Side-chain preferences of an antibody Fv against a DUF5405 protein

The target was a DUF5405 domain-containing protein from Erysipelotrichaceae, or possibly one domain of it. Its site combined the N-terminal strand and adjoining loop, M1 to Q7 in the sequence below, with neighbouring strands and helical faces.

Target sequence: MIILYKQYLIDSDGTQFILQKQVEAEKKDTKEKYIRKDNVGYYPSLETALKGCLHKILLEEVQEKTMTLKEVIEVIEKFHSSFREYLNGQ

Starting Fv: VH: QVHLVQSGAEVKKPGASVKVSCKASGYTFTLFLIHWVRQAPGQRLEWMGWIKPKSGKTRYSQKFQDRVTITRDTSASTAYMELSSLRSEDTAVYYCALDQSFFGDGIFVIWGQGTMVTVSS VL: DIVMTQSPDSLAVSLGERATINCKSSQNIPELSSRYSYLAWYQQKPGQPPKLLFYWSTIRLSGVPDRFSGSGSGTDFTLTISSLQAEDVAVYYCHQSHSKNLTFGGGTKVEIK

Predicted complex (target, then binder):
Amino acid sequence: MIILYKQYLIDSDGTQFILQKQVEAEKKDTKEKYIRKDNVGYYPSLETALKGCLHKILLEEVQEKTMTLKEVIEVIEKFHSSFREYLNGQ
Amino acid sequence: QVHLVQSGAEVKKPGASVKVSCKASGYTFTLFLIHWVRQAPGQRLEWMGWIKPKSGKTRYSQKFQDRVTITRDTSASTAYMELSSLRSEDTAVYYCALDQSFFGDGIFVIWGQGTMVTVSS
Amino acid sequence: DIVMTQSPDSLAVSLGERATINCKSSQNIPELSSRYSYLAWYQQKPGQPPKLLFYWSTIRLSGVPDRFSGSGSGTDFTLTISSLQAEDVAVYYCHQSHSKNLTFGGGTKVEIK
């Protein structure tokens, strides 16, 4: 399990990378709240899963219009700087 | 599944050194940072430093930077913390912890069981 | 270094009542967004390593009961247990992970009254 940004995680089934989003859910009969992991993307590599995650974050924030331009730039920079460090760390 | 298993308890005299091991299993060892955290009896947790297992790069707490050395052996999936010039104040439980965040945000999901190090004259 | 100060040091609460644990930082804890600070909460029982409850101030780890809630931003953070259970008797630590030198709070011991 890899913790990414906000509610996003990456896990693996042994053959692919699975992008997951943690969402608050409620049991029908008890109305008890719990955390559910929804599978939101499937990727052949960690790199493509990370790019997919950034893409989903940006699409959701543009659609919901909850981020300032500064916040959008900060998210993009955080992903890109971490990609460079990951690649350079070999 | 994911486990960190530490070496056994140690008793040391002042001025000696101690080296604690942390064997990782159930995940790709080079994927996540390993941190070291200690806790003296009845005291708060103290962060000591981290290692990037892939590169061997480290960062140390200012308090410990002159006495701590963190290393790893990637072929053994094992990290090590060595503390030199031991004092009685170094008596504590020493933990390794797995930072499961991609960005290295210091999110300690999995912890080793702890290693008691006792420094007495 | 960012000093994390917890209050109270010790808290005795009757079963089913609310427990409130405060954590104050000596400096602002930055956010990626207005809702997520570089702050975590840990629960520790005697003879055990700490257990992560919340990361990024408000994100509950899977398996943590919904009676636990984390809130706050800037310098003031709160962990709340809405209805204390016997299994919640522990020491609770806040932890900031933004600075180069990661720091924990002094802990809050929660007991049954």
């Amino acid at each position: 399990m890899i913790i990414l940004y906000k509610q996003y995680l990456i896990d693996s089934d042994g053959t692919q990378f699975i992008l997951q989003k943690q969402v608050e859910a409620e049991k029908k009969d008890t109305k008890e709240k719990y955390i559910r992991k929804d599978n939101v993307g499937y990727y052949p590599s960690l790199e493509t899963a990370l790019k997919g995650c950034l893409h989903k974050i940006l699409l959701e924030e543009v659609q919901e219009k909850t981020m300032t331009l500064k916040e959008v730039i900060e998210v993009i920079e955080k992903f890109h700087s971490s990609f460079r460090e990951y690649l350079n760390g070999q | 599944q994911v486990h960190l298993v530490q070496s056994g308890a140690e008793v040391k005299k002042p001025g000696a050194s101690v080296k604690v091991s942390c064997k990782a299993s159930g995940y790709t060892f080079t994927l996540f940072l390993i941190h070291w955290v200690r806790q003296a009896p009845g005291q708060r947790l103290e962060w000591m430093g981290w290692i990037k297992p892939k590169s061997g790069k480290t960062r140390y707490s200012q308090k410990f930077q002159d006495r701590v050395t963190i290393t790893r052996d990637t072929s053994a999936s094992t990290a090590y913390m060595e503390l030199s010039s031991l004092r009685s104040e170094d008596t504590a439980v020493y933990y390794c912890a797995l930072d499961q965040s991609f960005f290295g945000d210091g999110i300690f999901v999995i912890w080793g069981q702890g290693t008691m190090v006792t420094v007495s004259s | 270094d960012i000093v994390m100060t917890q209050s109270p040091d010790s808290l005795a609460v009757s079963l089913g009542e609310r427990a409130t644990i405060n954590c104050k930082s000596s400096q602002n804890i930055p956010e990626l967004s207005s809702r997520y600070s570089y702050l975590a909460w840990y629960q520790q029982k005697p003879g055990q390593p700490p257990k992560l409850l919340f990361y990024w101030s408000t994100i509950r780890l899977s398996g943590v009961p919904d009676r636990f809630s984390g809130s706050g931003s800037g310098t003031d953070f709160t962990l709340t247990i809405s209805s204390l259970q016997a299994e919640d008797v522990a020491v609770y630590y806040c932890h900031q992970s933004h600075s180069k030198n990661l720091t924990f709070g002094g802990g809050t011991k929660v007991e049954i009254k």

The site's helical residues included L46, L50 and much of the stretch from E71 to G89. Numbering is sequential along each chain and follows no antibody scheme. All structures and binding outcomes here were computed, and none was measured. Each mutant carried one substitution and was compared with the template, the best design up to that point.

The heavy-chain I107D mutant was predicted to lose much of its affinity. This CDR-H3 isoleucine had packed against target I3, and with aspartate no reliable complex could be modelled. A charge probably sat poorly against that hydrophobic side chain.

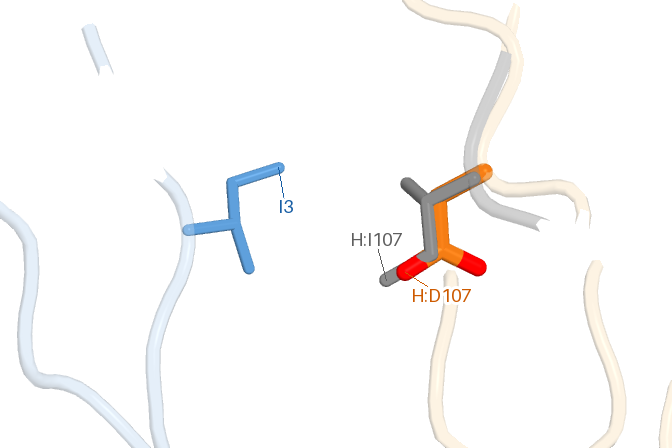
Heavy-chain I107D laid onto the template's pose by target I3, with the old side chain gray, the new one orange and target residues blue. Throughout, dashed lines are the polar contacts of just the one model drawn; some don't hold up in repeat predictions, and the text doesn't count them.

When light-chain Y36Q was made in CDR-L1, predicted binding stayed about level. Glutamine kept the tyrosine's packing against target K6 but lost its hydrogen bond to target Q7. Either that bond mattered little, or new contacts from light-chain W56 to target I3 and K6 offset it.

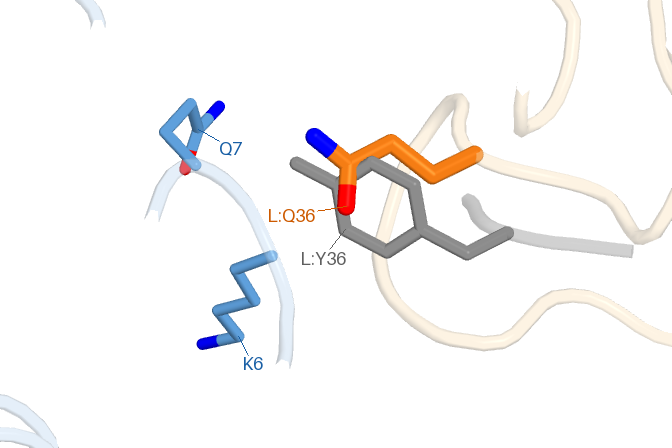
Light-chain Y36Q with target K6 and Q7.

With heavy-chain F102R, predicted affinity fell steeply. This CDR-H3 phenylalanine had nestled among target I2, L4, L50, S82, F83 and Y86, while its backbone hydrogen-bonded to that of target I3. Arginine gave no dependable pose, plausibly because so nonpolar a pocket could not accommodate its charge.

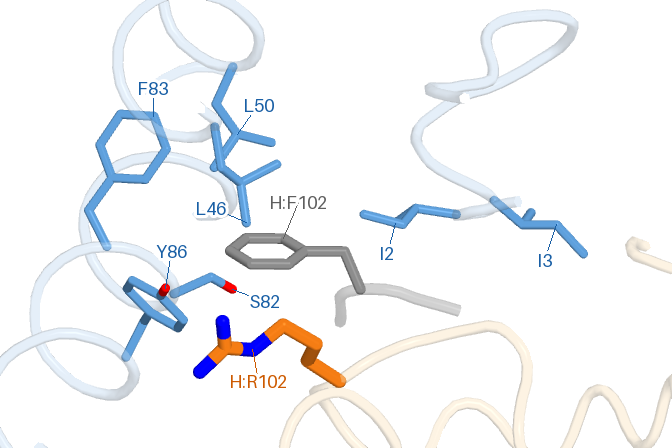
Heavy-chain F102R laid onto the template's pose among target I2, L46, L50, F83 and Y86.

Heavy-chain S101T, also in CDR-H3, was predicted to be affinity-preserving. Serine had only grazed target I3, whereas threonine, with its extra methyl group, packed against it. The closer contact brought no clear benefit, and serine stayed.

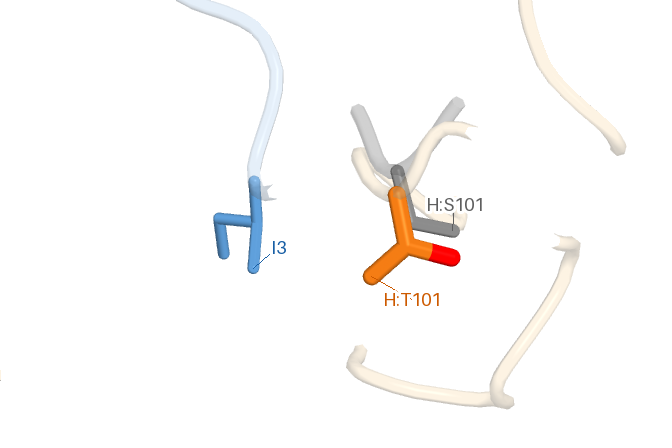
Heavy-chain S101T beside target I3.

Following heavy-chain F102V, the complex was predicted to be far less stable, and its geometry was uncertain. Valine is nonpolar, but it was probably too short to span the pocket from target L4 to Y86 as the ring had.

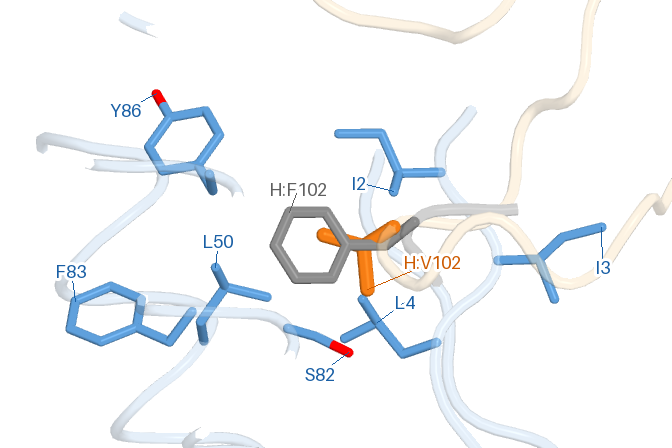
Heavy-chain F102V with target I2, L4, L50, F83 and Y86.

The heavy-chain F102L mutant lost predicted affinity and also lacked a trustworthy pose. The loss was smaller than with valine, consistent with leucine replacing more of the ring's volume, though still too little.

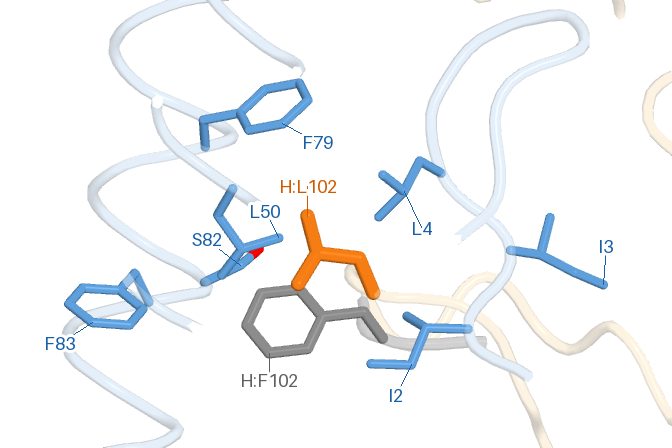
Heavy-chain F102L with target I2, L4, L50, F79 and F83.

When heavy-chain F102W was made, predicted binding went up. Tryptophan kept the backbone bond and most of the packing, gave up target F83, reached target L46 and added a hydrogen bond to target S82. The larger ring, which carries a donor NH, seemed to fill the pocket better. This mutant became the template.

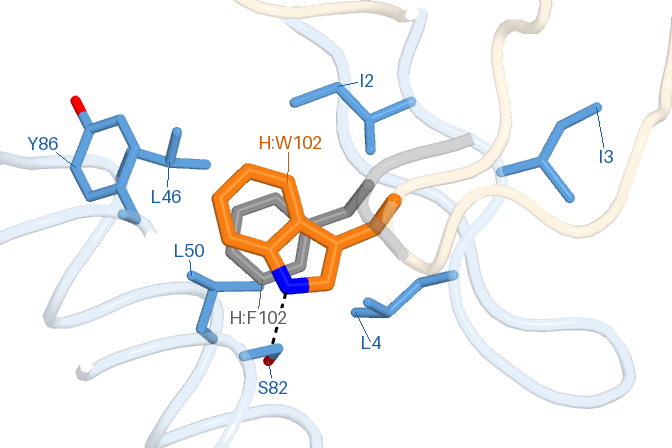
Heavy-chain F102W among target L4, L46, L50, S82 and Y86.

With light-chain I59L in CDR-L2, predicted affinity rose. Isoleucine had packed against target K6, while leucine only brushed target K6 and Q7, so the contacts did not explain the gain. The substitution joined heavy-chain W102 in the template.

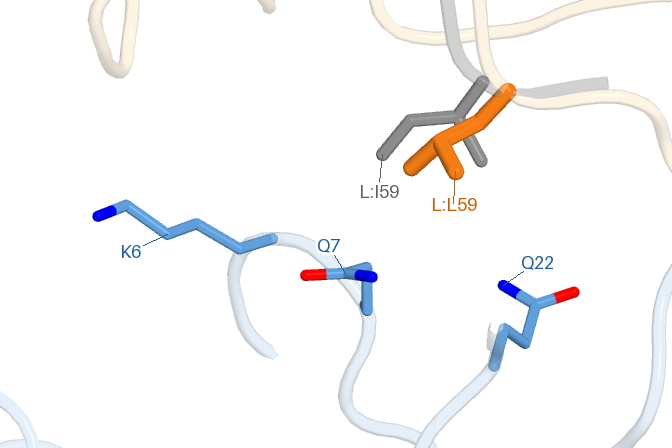
Light-chain I59L near target K6, Q7 and Q22.

Light-chain L32F in CDR-L1 was computed to be roughly neutral for affinity. Leucine had by then been resting against target Y5 and K6, and phenylalanine kept only Y5. An aromatic ring apparently offered no advantage here, and leucine was retained.

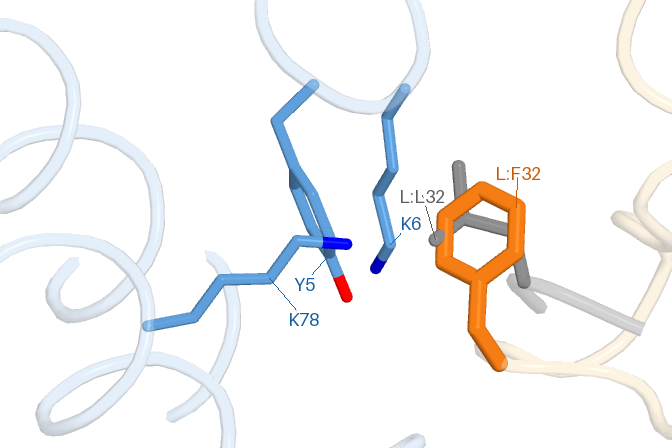
Light-chain L32F with target Y5, K6 and K78.

Following heavy-chain K54N in CDR-H2, the modelled complex was about equally stable. Lysine had hydrogen-bonded to the backbone of target Y86 and lain against target G89, whereas asparagine made only glancing contact with G89. These contacts near the target's C-terminus therefore seemed dispensable, although lysine stayed in the template.

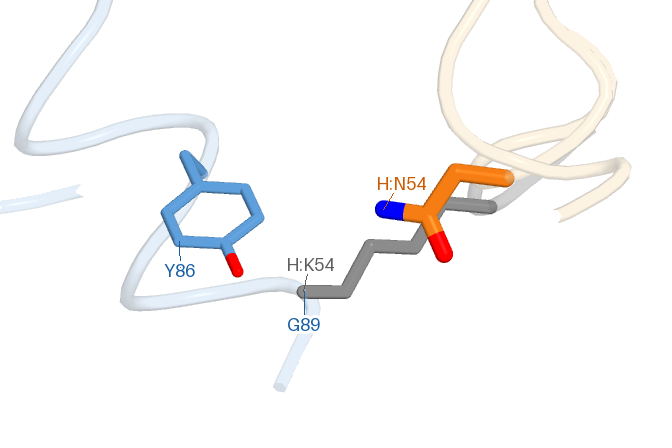
Heavy-chain K54N near target Y86 and G89.

The light-chain Y55R mutant suffered a large predicted loss of affinity. This framework tyrosine had both packed on target I3 and hydrogen-bonded to target Q22. Arginine left the pose unresolved. It can donate hydrogen bonds, but was probably a poor replacement for the ring against I3.

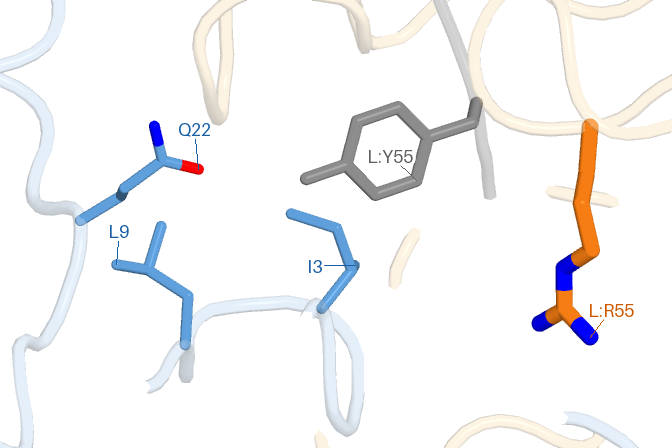
Light-chain Y55R with target I3, L9 and Q22.

When heavy-chain F32W was made in CDR-H1, predicted binding went down. Tryptophan kept the phenylalanine's contact with target I2 and added one with target M1. The contacts alone did not account for the loss, though the bulkier ring may have fitted awkwardly.

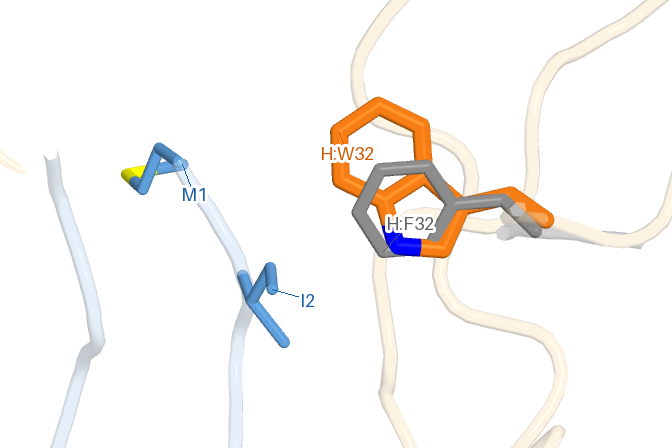
Heavy-chain F32W beside target M1 and I2.

With heavy-chain W102L, predicted affinity fell sharply. This time leucine could be placed in the pocket, where it held the backbone bond to target I3 and touched target I2, L4, L50 and S82. It lost target L46, Y86 and the hydrogen bond to S82, which again suggested that the pocket needed a large ring.

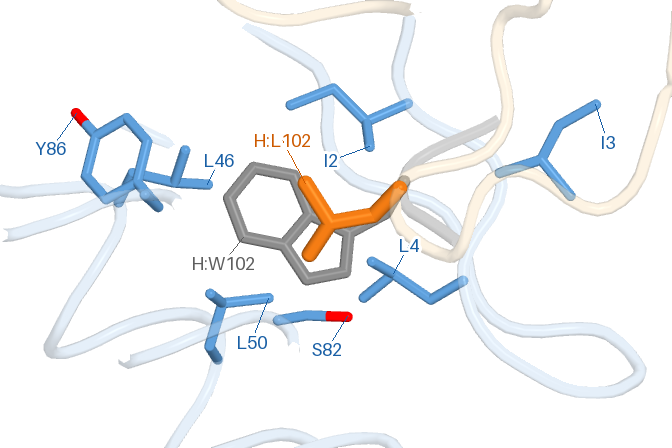
Heavy-chain W102L among target L4, L46, L50, S82 and Y86.

Heavy-chain F32N was predicted to be strongly affinity-lowering. Phenylalanine had covered target I2, while the small, polar asparagine made no lasting contact with the target. Together with the tryptophan result, this suggested a need for a hydrophobic side chain of about phenylalanine's size.

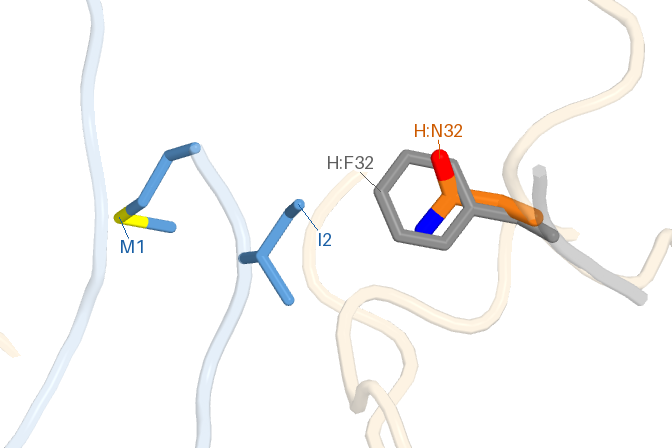
Heavy-chain F32N near target M1 and I2.

Following heavy-chain Q100V in CDR-H3, the complex was predicted to be much less stable and could not be modelled with confidence. Glutamine had hydrogen-bonded to the backbone of target M1, while its own backbone paired with that of target I3. Valine cannot form the side-chain bond, and losing it may have loosened the loop's hold on the strand.

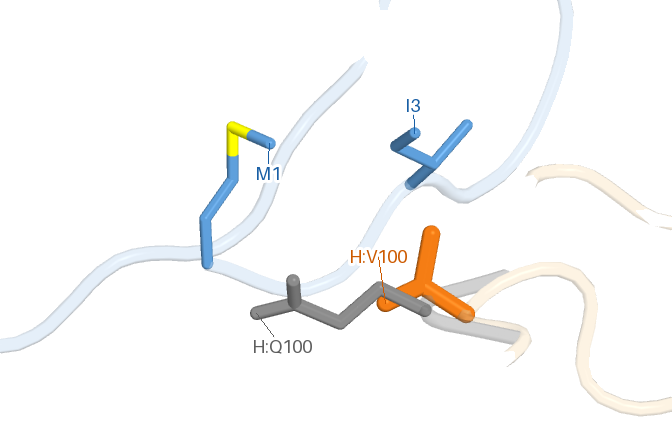
Heavy-chain Q100V laid onto the template's pose by target M1 and I3.

The light-chain P30A mutant gained predicted affinity. Neither residue at this CDR-L1 position made steady contact with the target, so the effect was presumably indirect. Light-chain E31 gained a hydrogen bond and packing with target Y5, and heavy-chain F103 also reached Y5. A few contacts were lost, including that of light-chain L32 with the same tyrosine. Removing proline's backbone constraint may have let the loop settle differently. The substitution was carried into the template.

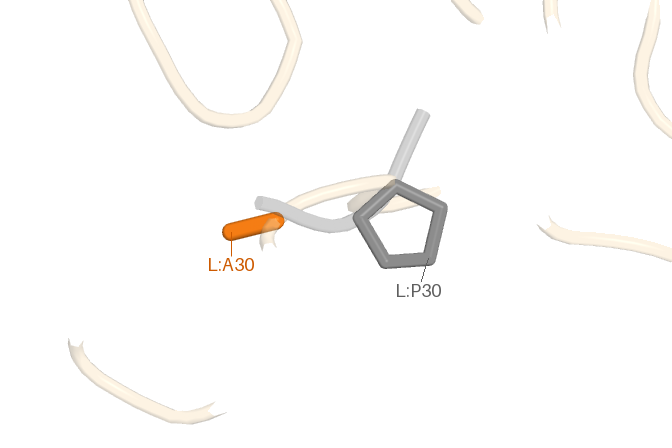
Light-chain P30A, with no target residue close enough to be drawn.

When light-chain S62D was made in CDR-L2, predicted binding hardly moved. Serine had skimmed target I35 and K37. Aspartate formed a salt bridge with K37, and light-chain D66 gained another with target K27. Such pairs often gain little because they compete with water, which may have been the case here. Serine was kept.

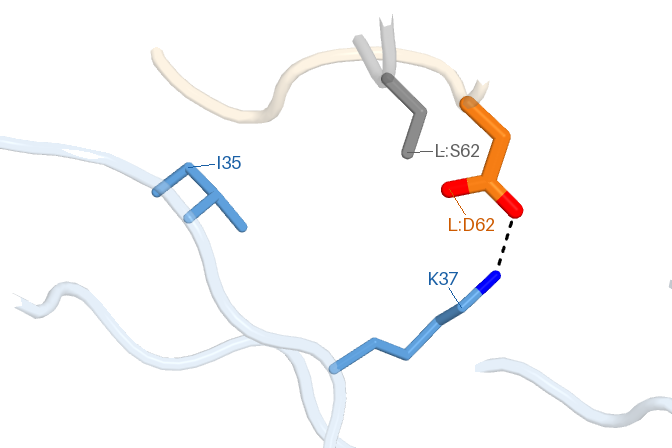
Light-chain S62D with target I35 and K37.

With heavy-chain F103Y in CDR-H3, predicted affinity dropped a long way. Phenylalanine had packed against target L4, Y5, K78, F79 and S82, but tyrosine kept only K78 and S82. Light-chain E31 also lost its hydrogen bond to target Y5. The added hydroxyl probably could not be accommodated in this largely nonpolar space.

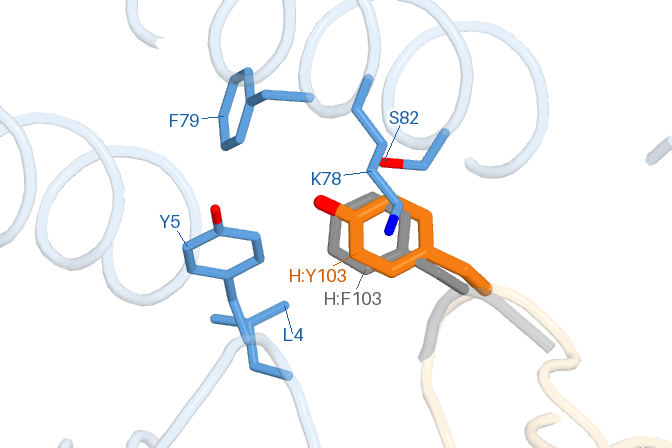
Heavy-chain F103Y among target L4, Y5, K78, F79 and S82.

The best design overall combined heavy-chain F102W with light-chain I59L and P30A. It was predicted to bind far better than the starting Fv, and its interface was modelled with confidence.

Final Fv: VH: QVHLVQSGAEVKKPGASVKVSCKASGYTFTLFLIHWVRQAPGQRLEWMGWIKPKSGKTRYSQKFQDRVTITRDTSASTAYMELSSLRSEDTAVYYCALDQSWFGDGIFVIWGQGTMVTVSS VL: DIVMTQSPDSLAVSLGERATINCKSSQNIAELSSRYSYLAWYQQKPGQPPKLLFYWSTLRLSGVPDRFSGSGSGTDFTLTISSLQAEDVAVYYCHQSHSKNLTFGGGTKVEIK

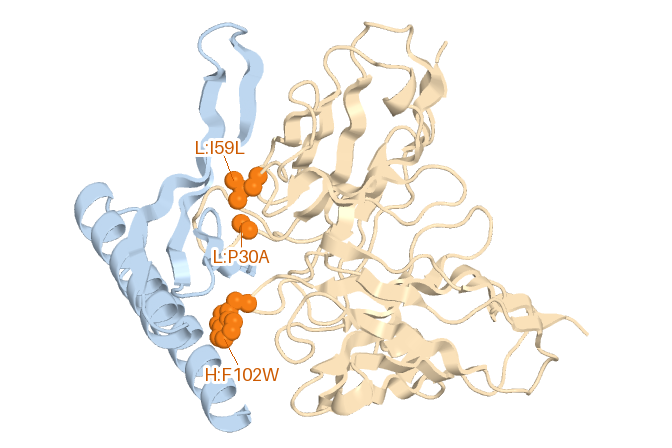
The final complex, with the target pale blue, the binder pale orange and side chains that differ from the start as orange spheres.

The predictions favored a binder anchored by CDR-H3 between the target's N-terminal strand and its helices. Heavy-chain position 102 needed a large aromatic side chain, preferably tryptophan, to reach target L46 and Y86 and hydrogen-bond to target S82. Heavy-chain 103 favored phenylalanine against target L4, Y5 and F79. Along the strand, the preferred residues were heavy-chain Q100 bonding to the backbone of target M1, heavy-chain F32 covering target I2, and heavy-chain I107 and light-chain Y55 packing on target I3.

Further out, the predictions favored alanine at light-chain 30 and leucine at light-chain 59, for less certain reasons. The substitutions tried at heavy-chain 54 and 101 and light-chain 32, 36 and 62 made little difference, even when they added a salt bridge. The changes to avoid were charges against target I3 or in the pocket, aliphatic side chains at heavy-chain 102, a hydroxyl on heavy-chain F103, loss of the heavy-chain Q100 amide, and either a bulkier ring or a small polar residue at heavy-chain 32.